Student: What is the starting design, and how does it sit on its target?

The target is a hypoxanthine phosphoribosyltransferase from unclassified Acidobacteriota: MKLSRDVLRSESQIAERVRQLGKEITDAYAQQEISVLGVLKGAFIFLADLTRQIRLPMELGFVESVASRRSDSLTEIIFATALRFSSSFRIEGTHLLLVEDILDTGVTLAYLCEQIQLYQPRSLRVCSLLDKPHRRKVDFSPDFVGFQVPDRHVVGYGLDYQGKYRNLPFLTYVE

The starting minibinder, 66 residues long: MTEKELRSARYLAIILYENRNLLSQEEIDEKIRQAYDFLKEKGGFEDKNLTFEQYFEQVKKFMREN

The predicted pose of the binder on its target:
Amino acid sequence: MKLSRDVLRSESQIAERVRQLGKEITDAYAQQEISVLGVLKGAFIFLADLTRQIRLPMELGFVESVASRRSDSLTEIIFATALRFSSSFRIEGTHLLLVEDILDTGVTLAYLCEQIQLYQPRSLRVCSLLDKPHRRKVDFSPDFVGFQVPDRHVVGYGLDYQGKYRNLPFLTYVE
Amino acid sequence: MTEKELRSARYLAIILYENRNLLSQEEIDEKIRQAYDFLKEKGGFEDKNLTFEQYFEQVKKFMREN
């Protein structure tokens, strides 16, 4: 397995786009308090950088996506753990932003959004760093998108291949 | 089942199917139970008479269709 020599997005391109997204999100919420829910693990770098660009009072929470068979918390990650937070993080009545690293089929995120709606947030929007809209299997669209990407496996900036390359400061492909 | 319940069952079936090599059959069945119990508790069903057996069979049907 080999990294492509064609960089998808450089470190500086990512930083500039994340700053732009932070401004877009700040403007969209019009000085309201925002609750940000990051979908781990792939979004952890994007989430850290994005939240520092959102100029609003903010609460932060995390969920994990579906994990391997060795995960003791699969259901808790999707259902109970994703929707069980510390006593300080609330969904009901909040303006919630869900942050994801990549959106392709949209099924997991659409399902998560449906579960979150049962807690009656005041609003729910979705931000994804990367989007593969041609891969969609459900009627689901993000509210904020960093970059649209081709149908190739992307690594870097938190995104991995077999646990590797999350720490690259840029985005590229595996071949 | 209403369209709301069918959509929920379909999403869950796709998620479980995509992870089927990571889960035993017993774990899959348990996840369906947990999903049903959560949705029933939170008022996520429009069909107030939906039973676990009906929901379970629908999820399994959608899984077989993948």

Tutor: Structures and binding effects here are all computed, so they may be mistaken. The binder's first helix lays Tyr11, Ile14 and Ile15 on the target's surface around Val107, flanked by salt bridges from Arg7 to target Glu114 and Glu18 to target Lys137. Its second helix sets Phe38 and Lys42 against the target's Gln115, Leu118 and Tyr119. This design is our first incumbent, the one each variant modifies and has to beat.

Student: What does I15Y+E27Y+K31Q+F38L do to the binder?

Tutor: Predicted affinity falls. Ile15 originally packs against target Val107, Thr108 and Tyr111, and a bulkier tyrosine may not fit there. But the variant has no reliable placement, so the four effects can't be separated.

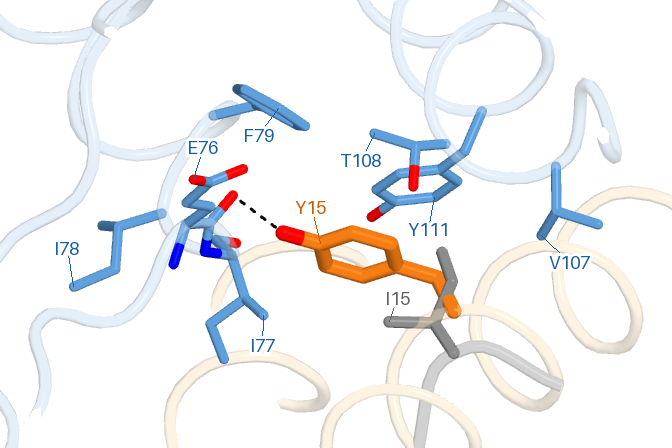
I15Y beside target Val107, Thr108 and Tyr111, with the old side chain gray, the new one orange and target residues blue. Each close-up shows one of several predicted models, with close polar atoms joined by dashes; some don't hold up in repeat predictions, and the text doesn't count them.

Student: And N19M+L22I+F38A+K42R?

Tutor: It lowers predicted affinity. Arg42 keeps the lysine's contacts, but positions 19, 22 and 38 lose theirs, the binder shifts, and its Tyr11 leaves target Val107. Removing the Phe38 ring is one plausible cause.

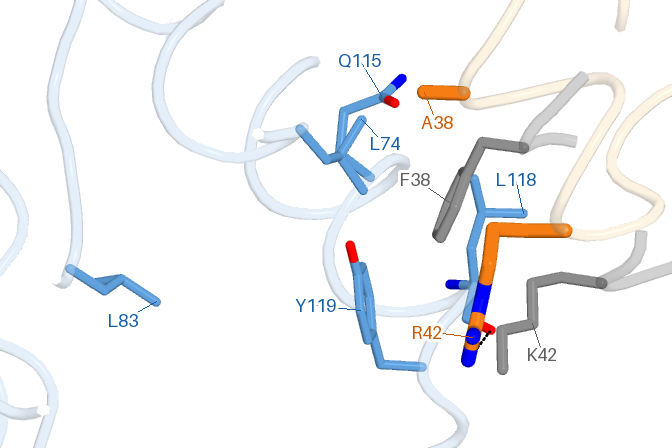
F38A and K42R near target Gln115, Leu118 and Tyr119.

Student: How about N19D+L22M?

Tutor: Predicted affinity holds about level. As the binder moves, Asp19 meets target Leu74, while Met22 gives up the leucine's contact with target Ser68. Neither contact looks decisive.

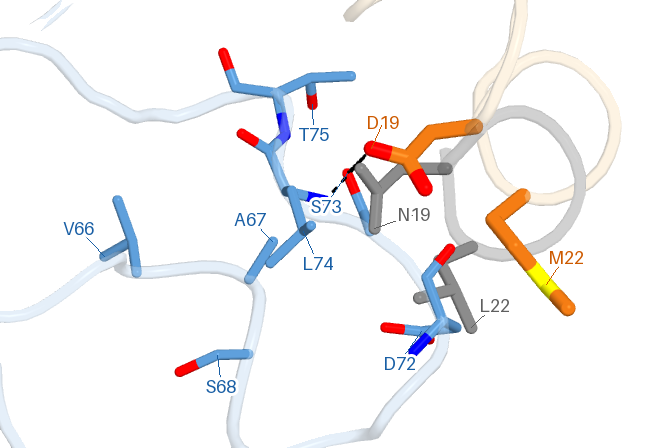
L22M and N19D near target Val66, Ser68 and Leu74.

Student: What about N19Y?

Tutor: There is little change in predicted affinity. Asn19 only grazes target Val66, and tyrosine finds no lasting partner, although the binder shifts and its Ile15 loses target Thr108.

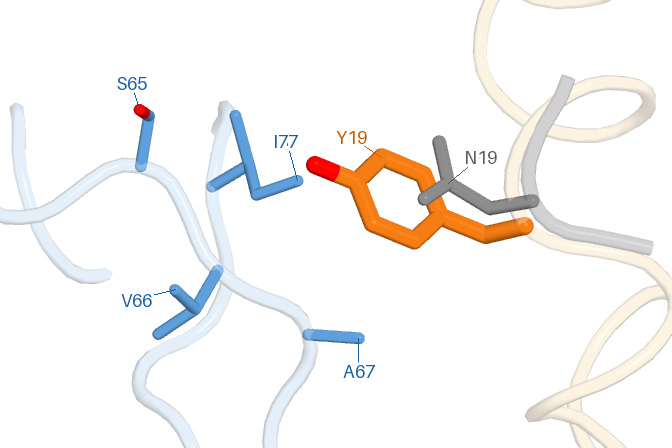
N19Y near target Ser65, Val66 and Ala67.

Student: What happens with L12D+F38N?

Tutor: Predicted affinity falls sharply, leaving no dependable binding arrangement. Leu12 brushes target Tyr111, and Phe38 rests on target Gln115 and Tyr119. Both become polar, and such groups are costly to bury without hydrogen-bond partners.

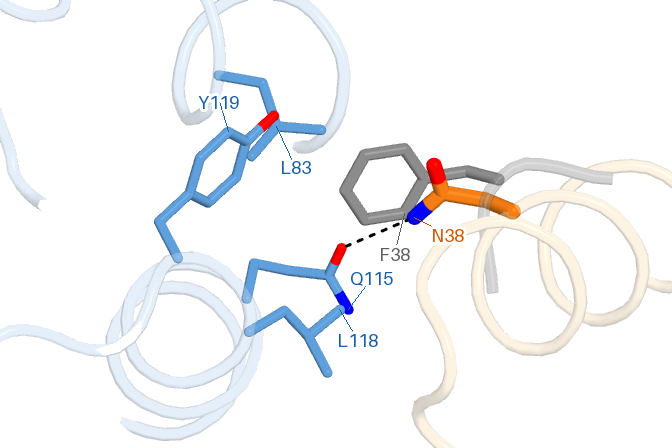
F38N near target Gln115, Leu118 and Tyr119.

Student: And I15N+K31F+K42M+G44W?

Tutor: A large fall in predicted affinity, with placement uncertain. Asparagine puts a polar amide at Ile15's packing site, and tryptophan adds bulk where Gly44 skims target Leu118. Those, or the changes to the two lysines, could be responsible.

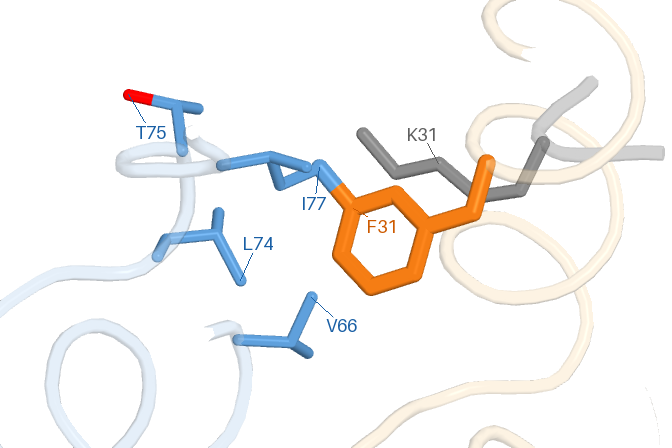
K31F near target Leu74 and Thr75.

Student: What of E18Y+K42H?

Tutor: Predicted affinity falls steeply, and no clear arrangement emerges. Tyrosine lacks the charge that pairs Glu18 with target Lys137, while histidine replaces the flexible chain lying on target Leu118 and Tyr119. Either could matter.

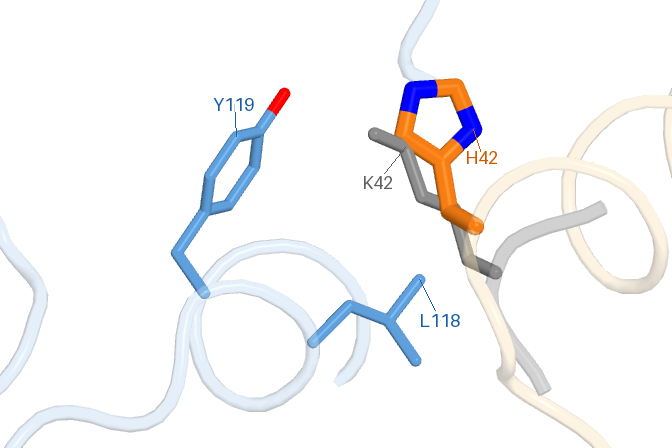
K42H beside target Leu118 and Tyr119.

Student: What does F38M do?

Tutor: Predicted affinity falls. Methionine doesn't keep the ring's hold on target Gln115 and Tyr119. The binder shifts, its Tyr11 losing target Val107 and its Ile15 losing target Thr108. Being hydrophobic seems insufficient here; the broad, rigid ring probably steadies both helices on the target.

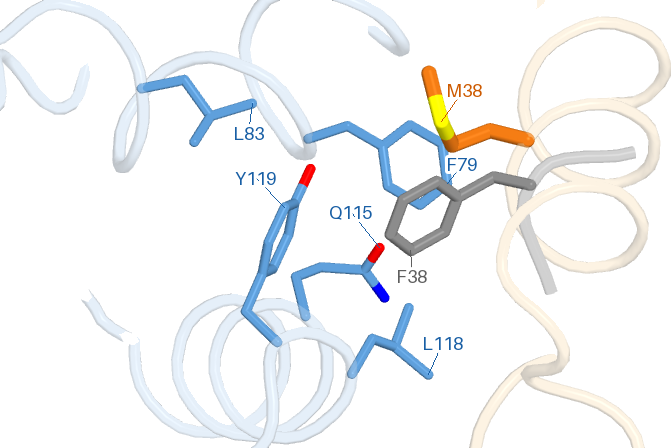
F38M near target Gln115, Leu118 and Tyr119.

Student: And A35Y+G44Y?

Tutor: Together they bring predicted affinity far down. Ala35 and Gly44 lightly touch target Tyr111 and Leu118, respectively. Large rings may crowd those spots, or the loop may need glycine's flexibility, but there is no trustworthy structure to consult.

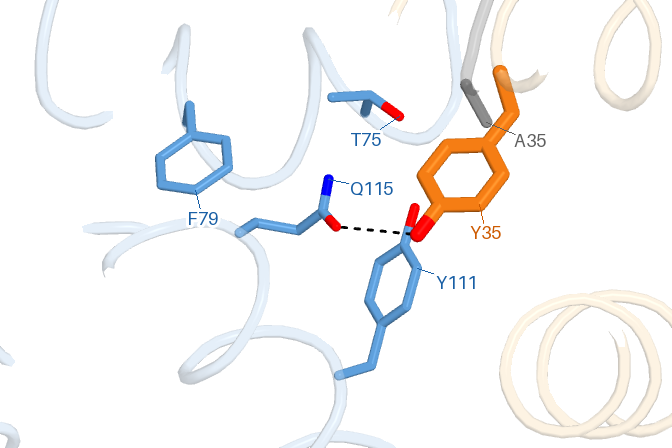
A35Y near target Tyr111 and Gln115.

Student: How does I15N+E27Y fare?

Tutor: Predicted affinity falls heavily, without a settled placement. Glu27 only skims target Arg69, whereas Ile15 is closely packed, so I suspect the asparagine, though this pair can't establish that.

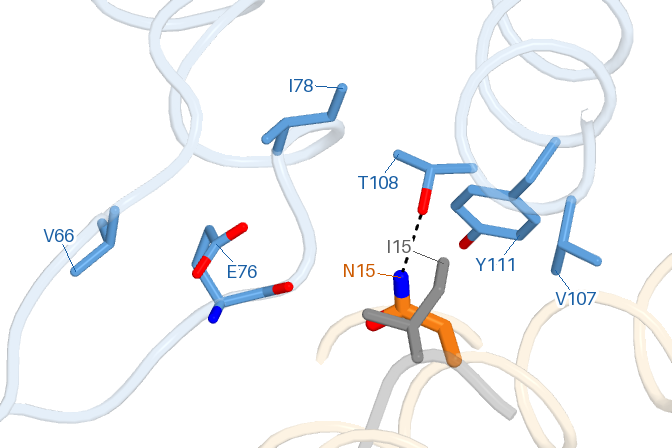
I15N near target Val107, Thr108 and Tyr111.

Student: And E27D alone?

Tutor: Predicted affinity stays much the same. The shorter acid exchanges a glancing contact with target Arg69 for one with target Ser71.

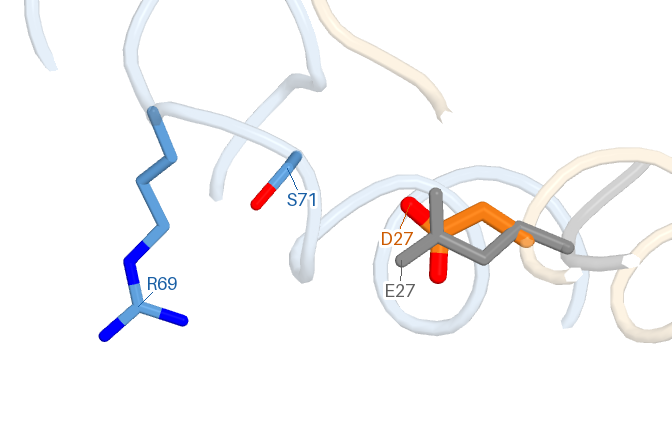
E27D near target Arg69 and Ser71.

Student: What about R7L+F38L?

Tutor: That pair lowers predicted affinity. Leu7 can't form the arginine's salt bridge to target Glu114. In the shifted binder, Leu38 leaves target Gln115 and Tyr119 for Leu118, which binder Leu39 also meets. The new packing apparently doesn't cover the losses.

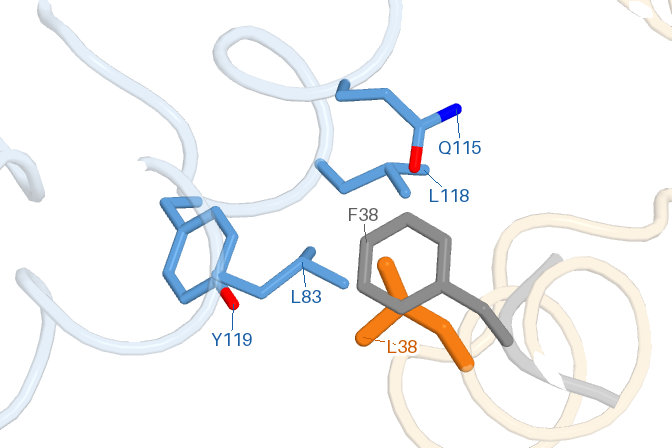
F38L near target Gln115, Leu118 and Tyr119.

Student: And I15V+E27D?

Tutor: Predicted affinity falls a long way, with no credible placement. Since E27D alone is neutral, this points to I15V. Valine is just one carbon smaller, suggesting that the site by target Val107, Thr108 and Tyr111 needs to be filled precisely.

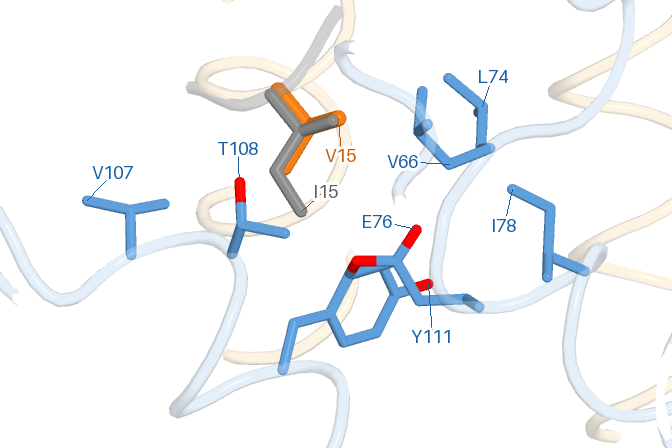
I15V near target Val107, Thr108 and Tyr111.

Student: What does L22Y+Q34N+L39H+K42V give?

Tutor: A fall in predicted affinity. The binder moves, Tyr22 trades target Ser68 for Arg70, Asn34 brushes target Phe79, and His39 hydrogen-bonds to target Gln115. The shorter Val42 keeps target Leu118 but misses Tyr119, which may help offset the new contacts.

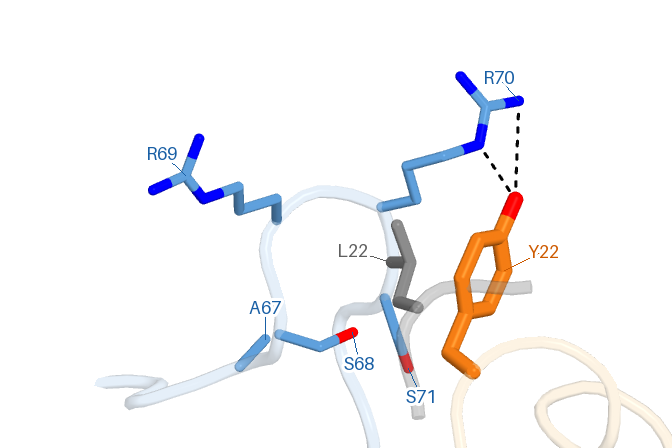
L22Y near target Ser68, Arg69 and Arg70.

Student: And E27K?

Tutor: Predicted affinity rises, making this the incumbent. The glutamate's faint contact with target Arg69 goes, and lysine gains no steady partner, so the contacts don't explain the improvement.

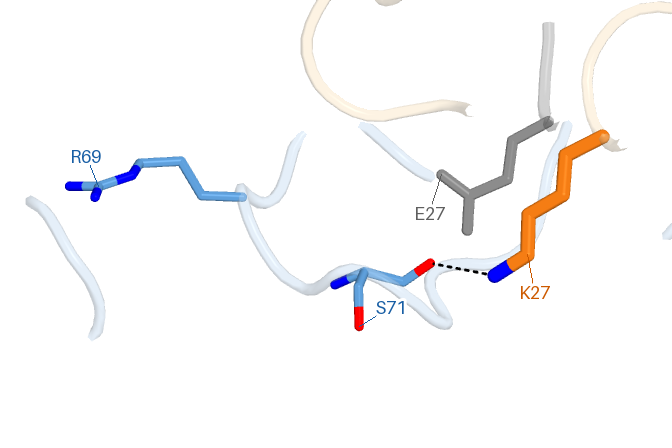
E27K near target Arg69 and Ser71.

Student: What about adding L22V+K31H+L39F+K42M?

Tutor: Predicted affinity rises, and all four carry forward. Positions 22 and 31 release target Arg69 and Thr75, their partners in the E27K design. Where Leu39 only grazes target Leu118, Phe39 packs against it and also target Tyr111 and Gln115. Met42 keeps target Leu118 and Tyr119 without lysine's charge. Fuller hydrophobic packing is a likely reason, though no substitution is isolated.

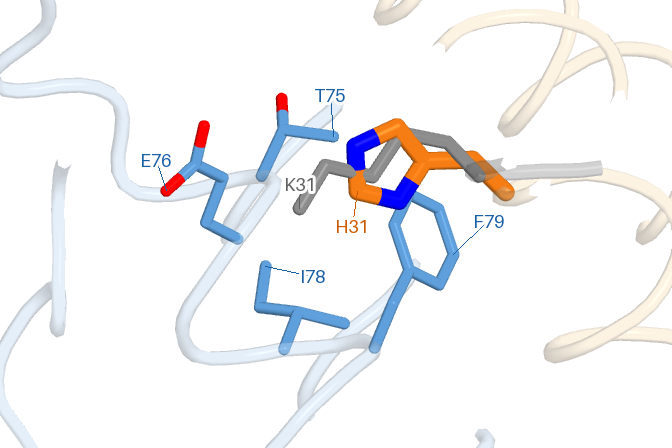
K31H near target Thr75 and Phe79.

Student: And E18H?

Tutor: Predicted affinity falls drastically, and the binder has no convincing placement. Mostly neutral histidine can't reproduce Glu18's salt bridge to target Lys137. Together with E18Y+K42H, this suggests the negative charge matters.

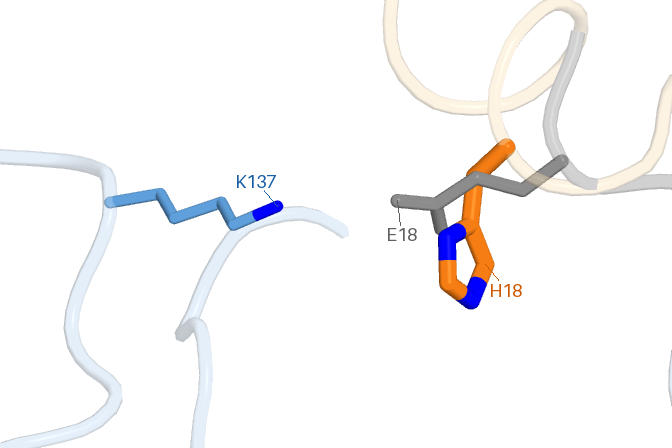
E18H beside target Lys137.

Student: How about E5D+N21D?

Tutor: They raise predicted affinity, and the variant becomes the incumbent. Neither position holds a target contact before or after, but binder Ser8 gains a hydrogen bond to target Glu114. Any benefit is probably indirect.

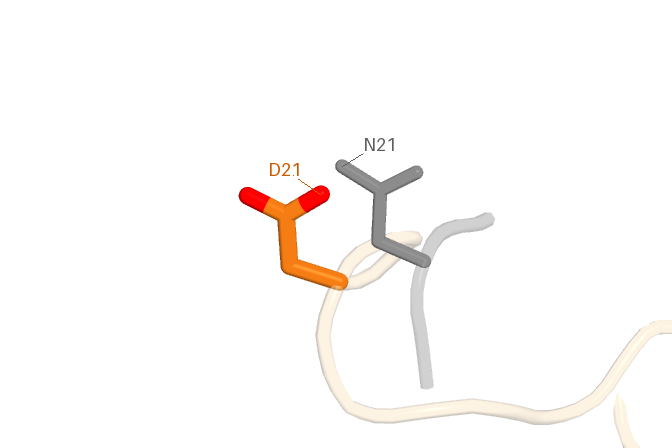
N21D, with no target residue close enough to be drawn.

Student: Which design comes out best overall?

Tutor: The one carrying E5D+N21D+L22V+E27K+K31H+L39F+K42M, with predicted affinity far above the start and a confidently modelled interface. In it, Val22 and His31 do touch the target, at Arg69 and Leu74.

Its sequence is: MTEKDLRSARYLAIILYENRDVLSQEKIDEHIRQAYDFFKEMGGFEDKNLTFEQYFEQVKKFMREN

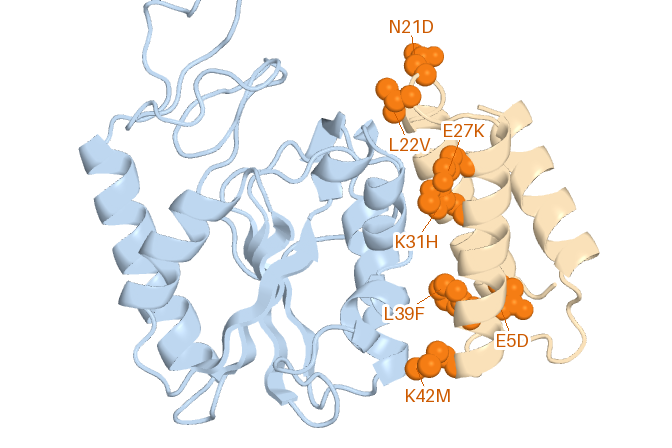
The final complex, with the target pale blue, the binder pale orange and side chains that differ from the start as orange spheres.

Student: So what does this target want from a binder?

Tutor: The predictions favor hydrophobic packing around target Val107 and Tyr111, supplied by binder Tyr11, Ile14 and Ile15, with isoleucine preferred at 15. Against target Gln115, Leu118 and Tyr119, they favor an aromatic ring at 38, supported in the best design by Phe39 and a long nonpolar Met42. At the edges, they favor an acid at 18 facing target Lys137 and, less certainly, Arg7 and Ser8 facing target Glu114. Positions 19 and 27 allow more freedom, with lysine the best of those tried at 27. They disfavor shrinking Ile15, removing the Phe38 ring or losing Glu18's charge. Polar residues at 12, 15 and 38 and bulky rings at 35 and 44 also look risky, though those appear only in combinations.